# An antibody Fv against the loops and strands of a Bacillaceae cupin

The surface covered by this antibody was a cluster of loops and the strands beside them, on a cupin domain-containing protein from Bacillaceae. It presented a proline and several glutamates, with a lysine-bearing loop near the N-terminus off to one side. No binding was measured, and every structure and effect described here came from a structure prediction model.

Target: MEIKNISDFTNDNKVLKKVVYRTDYSTTVLVKLAPGGEVAEHNHPKHDIFVQVVGGEVKFVVNGEEHELSKDHLLRLEGHEKVSLQNNTEADATVYIILSKQ

Starting Fv: VH: QVQLVQSGAEVKKPGASVKVSCKASGYDFTSRLTHWVRQAPGQGLEWMGWINRGRDDTNYAQKFQGRVTMTRDTSISTAYMELSRLRSDDTAVYYCARSLVKIGGQDYYWFAYWGQGTLVTVSS VL: DIQMTQSPSSLSASVGDRVTITCRASQSIGLKLNWYQQKPGKAPKLLIYAASSLESGVPSRFSGSGSGTDFTLTISSLQPEDFATYYCQQSKNLRYTFGQGTKVEIK

The predicted pose of the binder on its target:
Amino acid sequence: MEIKNISDFTNDNKVLKKVVYRTDYSTTVLVKLAPGGEVAEHNHPKHDIFVQVVGGEVKFVVNGEEHELSKDHLLRLEGHEKVSLQNNTEADATVYIILSKQ
Amino acid sequence: QVQLVQSGAEVKKPGASVKVSCKASGYDFTSRLTHWVRQAPGQGLEWMGWINRGRDDTNYAQKFQGRVTMTRDTSISTAYMELSRLRSDDTAVYYCARSLVKIGGQDYYWFAYWGQGTLVTVSS
Amino acid sequence: DIQMTQSPSSLSASVGDRVTITCRASQSIGLKLNWYQQKPGKAPKLLIYAASSLESGVPSRFSGSGSGTDFTLTISSLQPEDFATYYCQQSKNLRYTFGQGTKVEIK
């Protein structure tokens, strides 16, 4: 059993992207975006991707389509889909991501 | 009551720098961005950039990149804007501003609170 | 940066006239468009946020419409206190660019 607190994941950059847990079949990742923070377009082949916006509002661009998601929105992506993230708000945003091997 | 109080008018020569202060009260200064906007005499509003509250994180309009530096001192709730290598077309009233937000399906921001403005005159 | 273009740059109108000011964004901003009024020697005052939402205390003769790239501010019956310069501003991307302004003068 491993217990961690999101508030303990910090750095001094606009973008934090940290692996939280890794198992044989899953990787979980925490993304924190200060105002203006971005994660460049990428994908995760051979995974199912599950996302929760933990706080704030984040623009997800999926295959060129924009989706502005906020606290408690849940998103599922197929691993081949390209996604980028951007925080266009004046508040910090936090996203928790589960990468599950197919 | 939210207030933004700016430093007084300044007269500068070309090539000098100016640093304008903006003292905030009535809100948690550390939890908000402070924006800077200028307006040359008879001209429109021009957004210059913002400084983030918690990490000295900044975002500058492209026009001012390389000449503007925004800083803050949280112990006295004061933001600063410094503009270097001044030229005559930098003559303007400089405002600090703070946004409000309407939270909903998307967040909508506008500048709700403005400082009184600081006239900076650049002349030889 | 997203460019905001206002039209006209200035206009003259009489009390009671309907005044229309347009604003165009260089790319889609959805509904993230504000309108401000500014009188000489004063800081700007918000009239409308989210393209069409009237700020509290703003007279109902002011209205906003539009989405995406094309937006309109309308004053249905111009009053003497409406002499001012009007600015649109986008708020989509934390780089809060303004239109160049529209000066409204009474004949």
């Amino acid at each position: 059993m491993e217990i961690k607190n999101i508030s303990d994941f910090t750095n001094d950059n606009k973008v934090l992207k940290k692996v939280v847990y890794r198992t044989d079949y899953s990787t979980t990742v925490l993304v924190k975006l200060a105002p203006g923070g971005e994660v460049a377009e990428h994908n995760h082949p051979k995974h199912d991707i599950f996302v929760q916006v933990v706080g704030g509002e984040v623009k997800f661009v999926v295959n060129g389509e924009e989706h502005e998601l906020s606290k408690d929105h849940l998103l599922r992506l197929e691993g081949h889909e390209k996604v980028s993230l951007q925080n266009n708000t004046e508040a910090d945003a936090t996203v928790y991501i589960i990468l599950s091997k197919q | 009551q939210v207030q933004l109080v700016q430093s007084g008018a300044e007269v500068k020569k070309p090539g000098a720098s100016v640093k304008v202060s903006c003292k905030a009260s009535g809100y948690d200064f550390t939890s908000r961005l402070t924006h800077w906007v200028r307006q040359a005499p008879g001209q429109g509003l021009e957004w210059m950039g913002w400084i983030n509250r918690g990490r000295d994180d900044t975002n500058y309009a492209q026009k001012f990149q390389g000449r503007v530096t925004m800083t803050r001192d949280t112990s006295i709730s004061t933001a600063y804007m410094e503009l270097s290598r001044l030229r005559s077309d930098d003559t303007a009233v400089y405002y600090c501003a703070r946004s409000l937000v309407k939270i909903g399906g998307q967040d909508y921001y506008w500048f709700a609170y403005w400082g009184q403005g600081t006239l900076v005159t650049v002349s030889s | 940066d997203i460019q905001m273009t206002q039209s006209p740059s200035s206009l003259s109108a009489s009390v009671g006239d309907r005044v229309t000011i347009t604003c165009r964004a260089s790319q889609s901003i959805g509904l993230k468009l504000n309108w401000y009024q500014q009188k000489p020697g004063k800081a700007p005052k918000l009239l409308i946020y989210a393209a069409s939402s009237l700020e509290s205390g703003v007279p109902s003769r002011f209205s906003g419409s539009g989405s995406g790239t094309d937006f309109t501010l309308t004053i249905s019956s111009l009053q003497p206190e409406d002499f001012a310069t009007y600015y649109c501003q986008q708020s989509k991307n934390l780089r809060y660019t303004f239109g160049q302004g529209t000066k409204v003068e009474i004949k």

Binder residues are marked HC (heavy chain) or LC (light chain), and unmarked residues belong to the target. Numbering is sequential along each chain and follows no antibody scheme.

In the starting model, E90 took hydrogen bonds from HC H35, HC S99 and LC Y96, while HC L33, HC W50 and LC L94 lay against P35. LC K32 and LC K92 faced an acidic patch formed by E57, E66 and E68. A script chose the mutations, and each mutant was compared with the baseline, the best design up to that point.

## CDR-L3 and CDR-H2

The first mutant combined HC S99T, at the base of CDR-H3, with LC K92A in CDR-L3, and came out level with the baseline in the prediction. The threonine kept the serine's hydrogen bond to E90 and added some packing. The alanine gave up the lysine's salt bridges to E66 and E68 and only grazed N88. The bridges from HC R53 to D92 and from LC K32 to E68 also disappeared. Either these ion pairs were worth little, as exposed ones often are, or the threonine compensated. The baseline was unchanged.

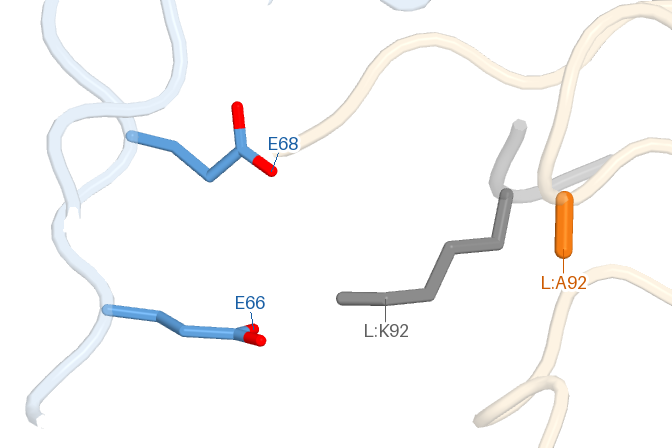
LC K92A near E66 and E68, with the old side chain in gray, the new one in orange and target residues in blue. Throughout, dashed lines are the polar contacts of just the one model drawn; a bond that most other predictions lack is treated as absent in the text.

HC W50Y in CDR-H2, together with LC L94N in CDR-L3, came out far behind. The tryptophan had rested on P35, and the leucine on P35, N88, T89 and E90, but the mutant could not be placed reliably on the target. A proline ring offers a nonpolar surface, so a smaller aromatic and a polar amide plausibly covered it less well. The two effects could not be separated.

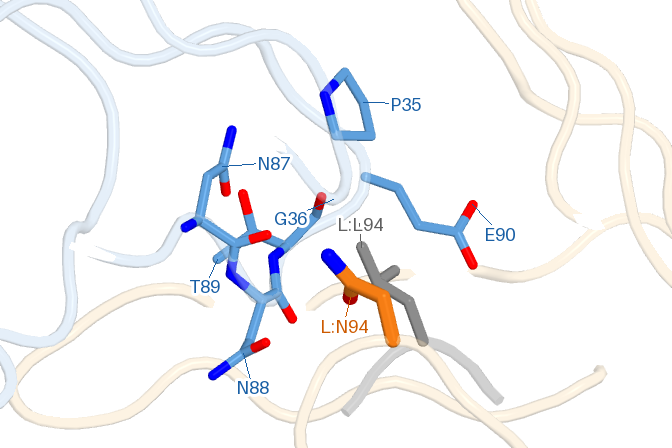
LC L94N, overlaid on the baseline pose, with P35, G36 and N87 to E90.

Two CDR-H2 mutations, HC R55M and HC T58F, also fell far behind. The arginine had no persistent target contact in this baseline, and the threonine had a backbone hydrogen bond to K14. No dependable complex emerged. A bulky phenylalanine might have disturbed that backbone's approach, but the contacts did not establish a cause.

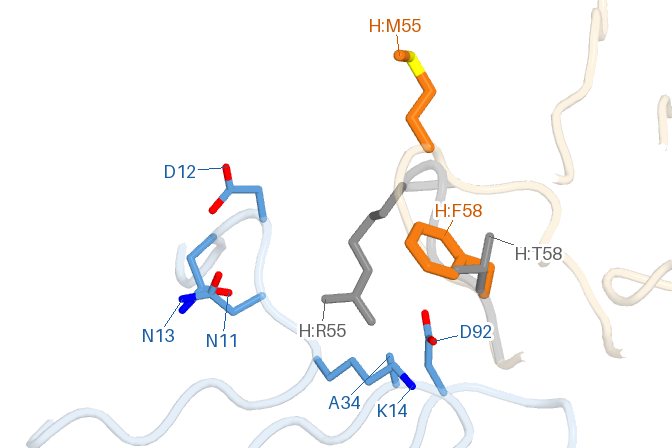
HC R55M and HC T58F, overlaid on the baseline pose, with N11 to K14, A34 and D92.

HC R53N, alone in the same loop, came out ahead in the prediction and became the baseline. The arginine's salt bridge to D92 was lost and the asparagine made no lasting contact, while nearby HC R55 gained a hydrogen bond to the backbone of D12. Removing the long side chain may have let CDR-H2 settle toward the target's N-terminal loop. The D92 bridge, at any rate, was dispensable.

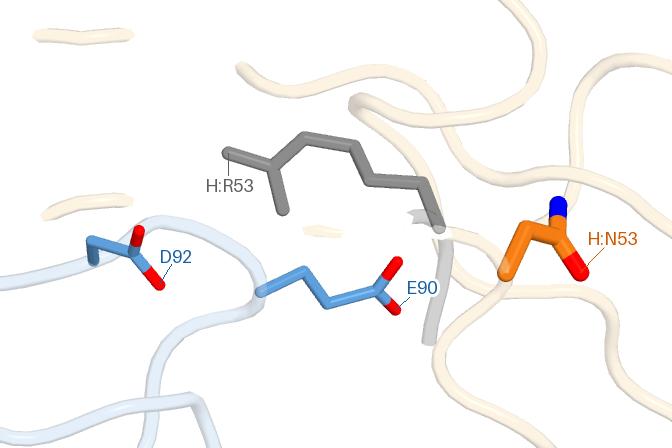
HC R53N with E90 and D92.

## CDR-H3 and its heavy-chain neighbors

At the tip of CDR-H3, HC G105I with HC Q106Y finished behind the baseline. The glycine had only brushed E57 and S70, whereas the isoleucine made a backbone hydrogen bond to S70. The tyrosine lay against E57 and E68 but lost the glutamine's hydrogen bond to E68. That loss, or a branched residue constraining the loop, could have outweighed the new contacts.

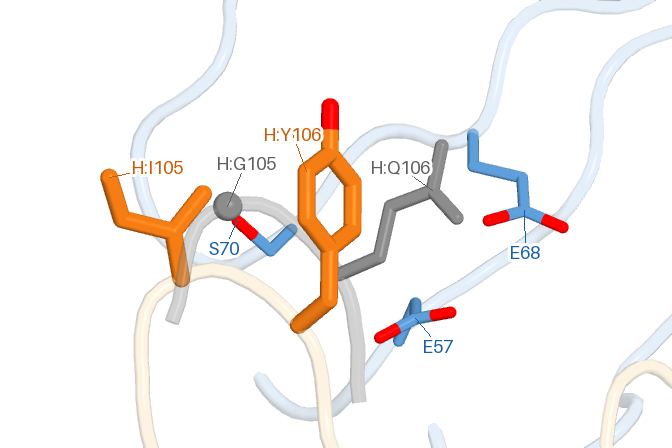
HC Q106Y and HC G105I with E57, E68 and S70.

With HC G105A alone, the prediction was essentially unchanged, and the glycine stayed. Alanine skimmed E57 and S70 just as glycine had. The position evidently had room for a methyl group but offered it little to do.

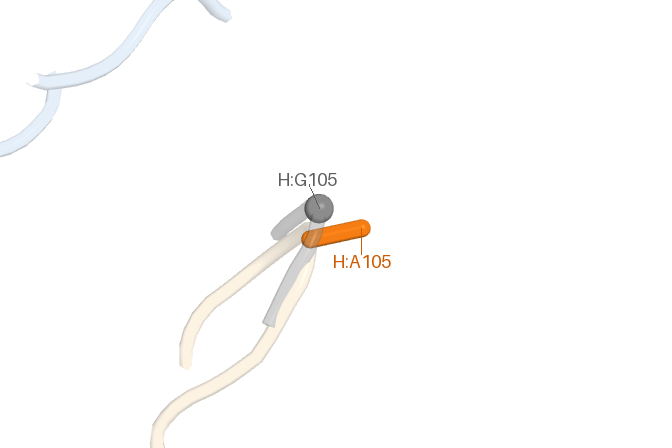
HC G105A, with no target residue close enough to be drawn.

HC L33Y, a single mutation in CDR-H1, put the design far behind. The leucine had sat against both P35 and E90, and with tyrosine there the model found no trustworthy docking. The likeliest reading is that this space suited a compact aliphatic side chain and could not take a longer, rigid ring with a polar tip.

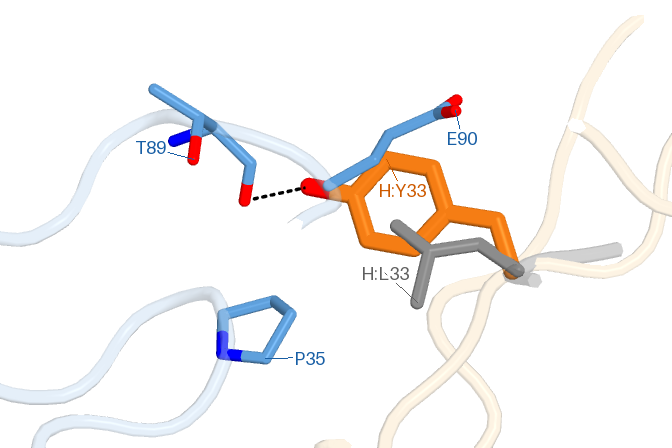
HC L33Y with P35, T89 and E90.

The next mutant carried HC S31T in CDR-H1 with HC V101I and HC Q106Y in CDR-H3, and it came out behind. Neither HC 31 nor HC 101 held a stable target contact before or after. The tyrosine again traded a hydrogen bond to E68 for packing, this time against E68 alone, and HC R55 lost its bond to the D12 backbone. The missing hydrogen bonds may explain the setback, although no one mutation could be blamed.

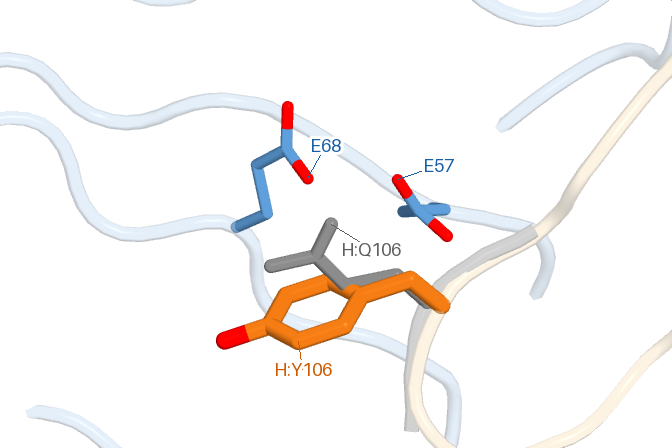
HC Q106Y with E57 and E68.

HC N52H in CDR-H2 plus HC D107L in CDR-H3 came out neither ahead nor behind. The histidine leaned on P35, where the asparagine had been only marginally in touch with A34 and P35. The aspartate had held a backbone hydrogen bond to E57 while placing its own negative charge near that glutamate. Leucine kept the bond, removed the like charge and nestled against E57 and T89.

Elsewhere in the loop, HC G105 bonded to S70 through its backbone, HC Q106 met E57, and HC Y109 bonded to the A91 backbone. These contacts looked favorable and did not explain the lack of gain. Neither mutation was carried forward from this mutant.

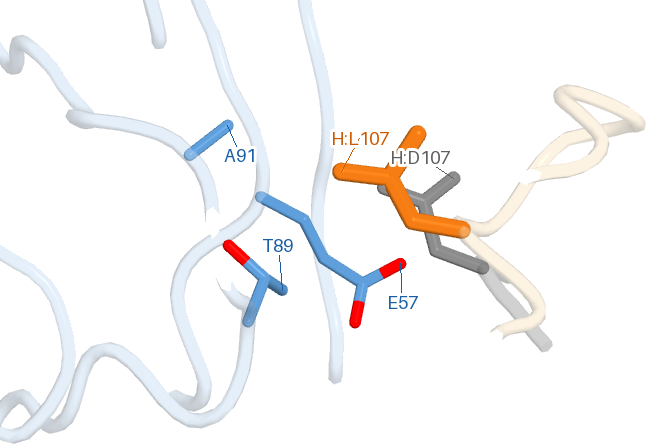
HC D107L with E57, T89 and A91.

## Around P35 and E90

Combining HC H35Y, HC R55K and LC L94I left the design far behind in the prediction. The tyrosine in CDR-H1 still hydrogen-bonded to E90 and added packing there. The lysine kept the arginine's contact with A34 but lost its hydrogen bonds to the backbone of N11, D12 and N13, which a guanidinium group is better shaped to span. The isoleucine retained P35 and T89 but no longer reached N88 or E90.

LC N93 picked up a contact with N88, and HC D57 lost one with K14. A looser hold on both the N-terminal loop and the E90 loop would fit the result, though the share of each mutation was unknown.

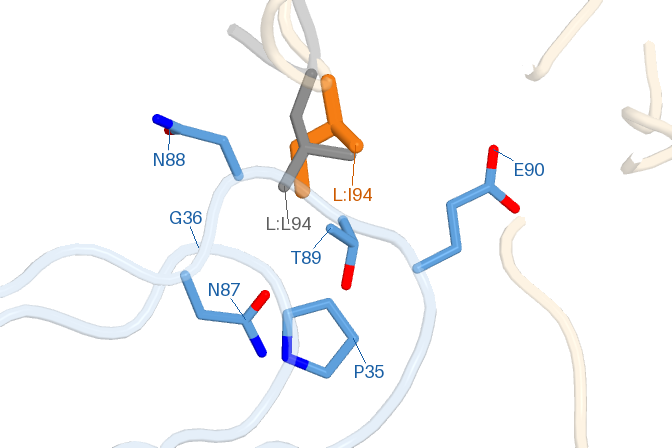
LC L94I with P35, G36 and N87 to E90.

Tested by itself, LC L94Q came out far behind. The leucine had bridged P35 and the stretch from N88 to E90, and the glutamine mutant had no convincing bound arrangement. This isolated the position and suggested a need for nonpolar bulk, consistent with the asparagine mutant. The isoleucine mutant hinted that leucine's shape mattered as well.

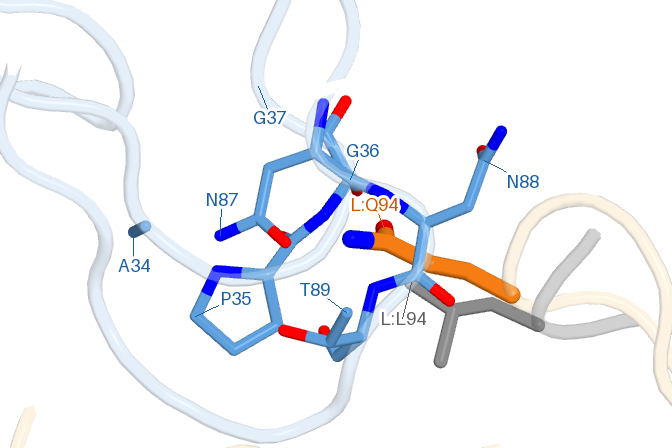
LC L94Q, overlaid on the baseline pose, with A34 to G37 and N87 to T89.

A mutant with HC L33Y, HC D57Y and HC S99G, one in each heavy-chain CDR, landed far behind too. The original residues had supplied packing against P35 and E90, a contact with K14, and a hydrogen bond to E90, respectively. The new complex could not be modelled with confidence. Since HC L33Y had done as much alone, this said little about the other two mutations.

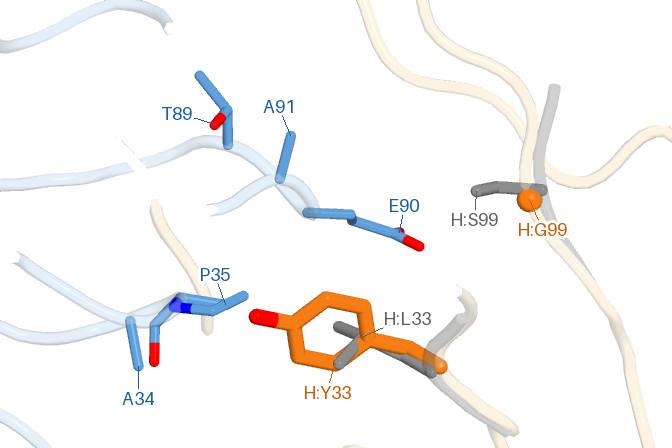
HC L33Y and HC S99G, overlaid on the baseline pose, with A34, P35 and T89 to A91.

## The heavy-chain loops from K14 to E68

HC R32P in CDR-H1, HC D56G in CDR-H2 and HC D107L in CDR-H3 together came out ahead, and all three entered the baseline. Neither the arginine nor the aspartate at HC 56 had held the target. The proline just reached E90, and the glycine remained out of contact. The leucine again kept the backbone bond to E57 and replaced a like-charge approach with packing against E57 and T89.

Around them, HC S31 gained a hydrogen bond to E90 and HC R55 settled against N13 and K14, while HC D57 lost its packing with K14. Proline and glycine alter backbone preferences and may have repositioned these neighbors. HC D107L had appeared earlier in a mutant that only drew level, so the credit belonged to the combination.

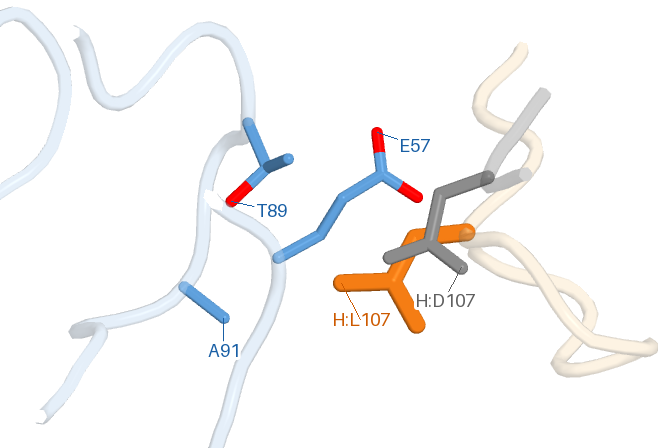
HC D107L with E57, T89 and A91.

The prediction placed HC L33K with HC G105T far behind the new baseline. The leucine had covered P35 and E90, and the glycine by now made a backbone hydrogen bond to S70. The mutant yielded no credible complex. Lysine might seem a natural partner for E90, but a charged group probably fitted poorly beside P35, in keeping with the tyrosine result. The threonine could also have contributed.

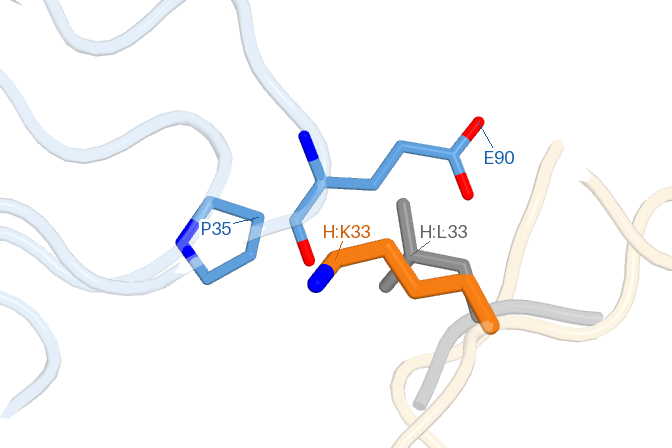
HC L33K, overlaid on the baseline pose, with P35 and E90.

HC Q106Y with HC Y109F, both in CDR-H3, came out ahead and was kept. In this baseline the glutamine merely rested against E57, with no hydrogen bond to E68 left to lose. The tyrosine spread across E57, E68, S70 and H73 and hydrogen-bonded to the E68 backbone. The phenylalanine gave up hydrogen bonds to the backbone of E90 and A91 but lay along T89, E90 and A91.

HC L107 also reached G56. In exchange, HC R55 left A34, LC K32 lost its salt bridge to E68, and LC K92 lost its packing there. Both earlier mutants containing HC Q106Y had fallen behind, so its value probably depended on context. The neighboring HC L107 or HC F109 may have helped the ring sit more fully on the strands, but no mutant isolated this.

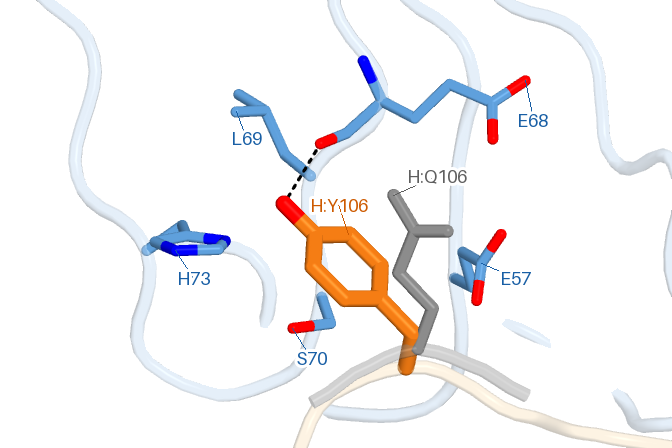
HC Q106Y with E57, E68, L69, S70 and H73.

## The whole interface

That mutant was the best design overall. It came out far ahead of the starting Fv in the prediction, with a confidently modelled interface. It carried HC R32P, HC R53N, HC D56G, HC Q106Y, HC D107L and HC Y109F, and its light chain was unchanged.

Final Fv: VH: QVQLVQSGAEVKKPGASVKVSCKASGYDFTSPLTHWVRQAPGQGLEWMGWINNGRGDTNYAQKFQGRVTMTRDTSISTAYMELSRLRSDDTAVYYCARSLVKIGGYLYFWFAYWGQGTLVTVSS VL: DIQMTQSPSSLSASVGDRVTITCRASQSIGLKLNWYQQKPGKAPKLLIYAASSLESGVPSRFSGSGSGTDFTLTISSLQPEDFATYYCQQSKNLRYTFGQGTKVEIK

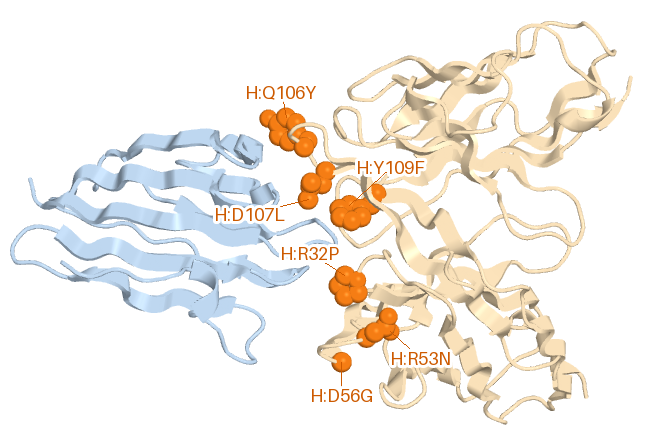
The final complex, with the target in pale blue, the binder in pale orange and the side chains that differ from the start as orange spheres.

The predictions favored a binder built around P35 and E90. Leucines at HC 33 and LC 94 covered both, while HC S31, HC H35, HC S99 and LC Y96 supplied hydrogen bonds to E90. At the N-terminal loop, the favored design had arginine at HC 55 bonding to the backbone of D12 and N13, and aspartate at HC 57 pairing with K14.

Along the strands, the predictions favored broad packing from CDR-H3, at least in combination: tyrosine at HC 106 over E57, E68, S70 and H73, leucine at HC 107 beside E57 and T89, and phenylalanine at HC 109 along T89 to A91. A small residue sufficed at HC 105. LC K32 and LC K92 paired with E57 and E68, although salt bridges were a poor guide to outcome, and the design improved when HC 53 gave up its bridge to D92.

The clearest things to avoid were tyrosine at HC 33 and glutamine at LC 94, each very costly alone. Every other mutant that replaced either leucine, or HC R55, also fell far behind. Despite this surface's many glutamates, the predictions favored keeping the cover over P35 compact and nonpolar.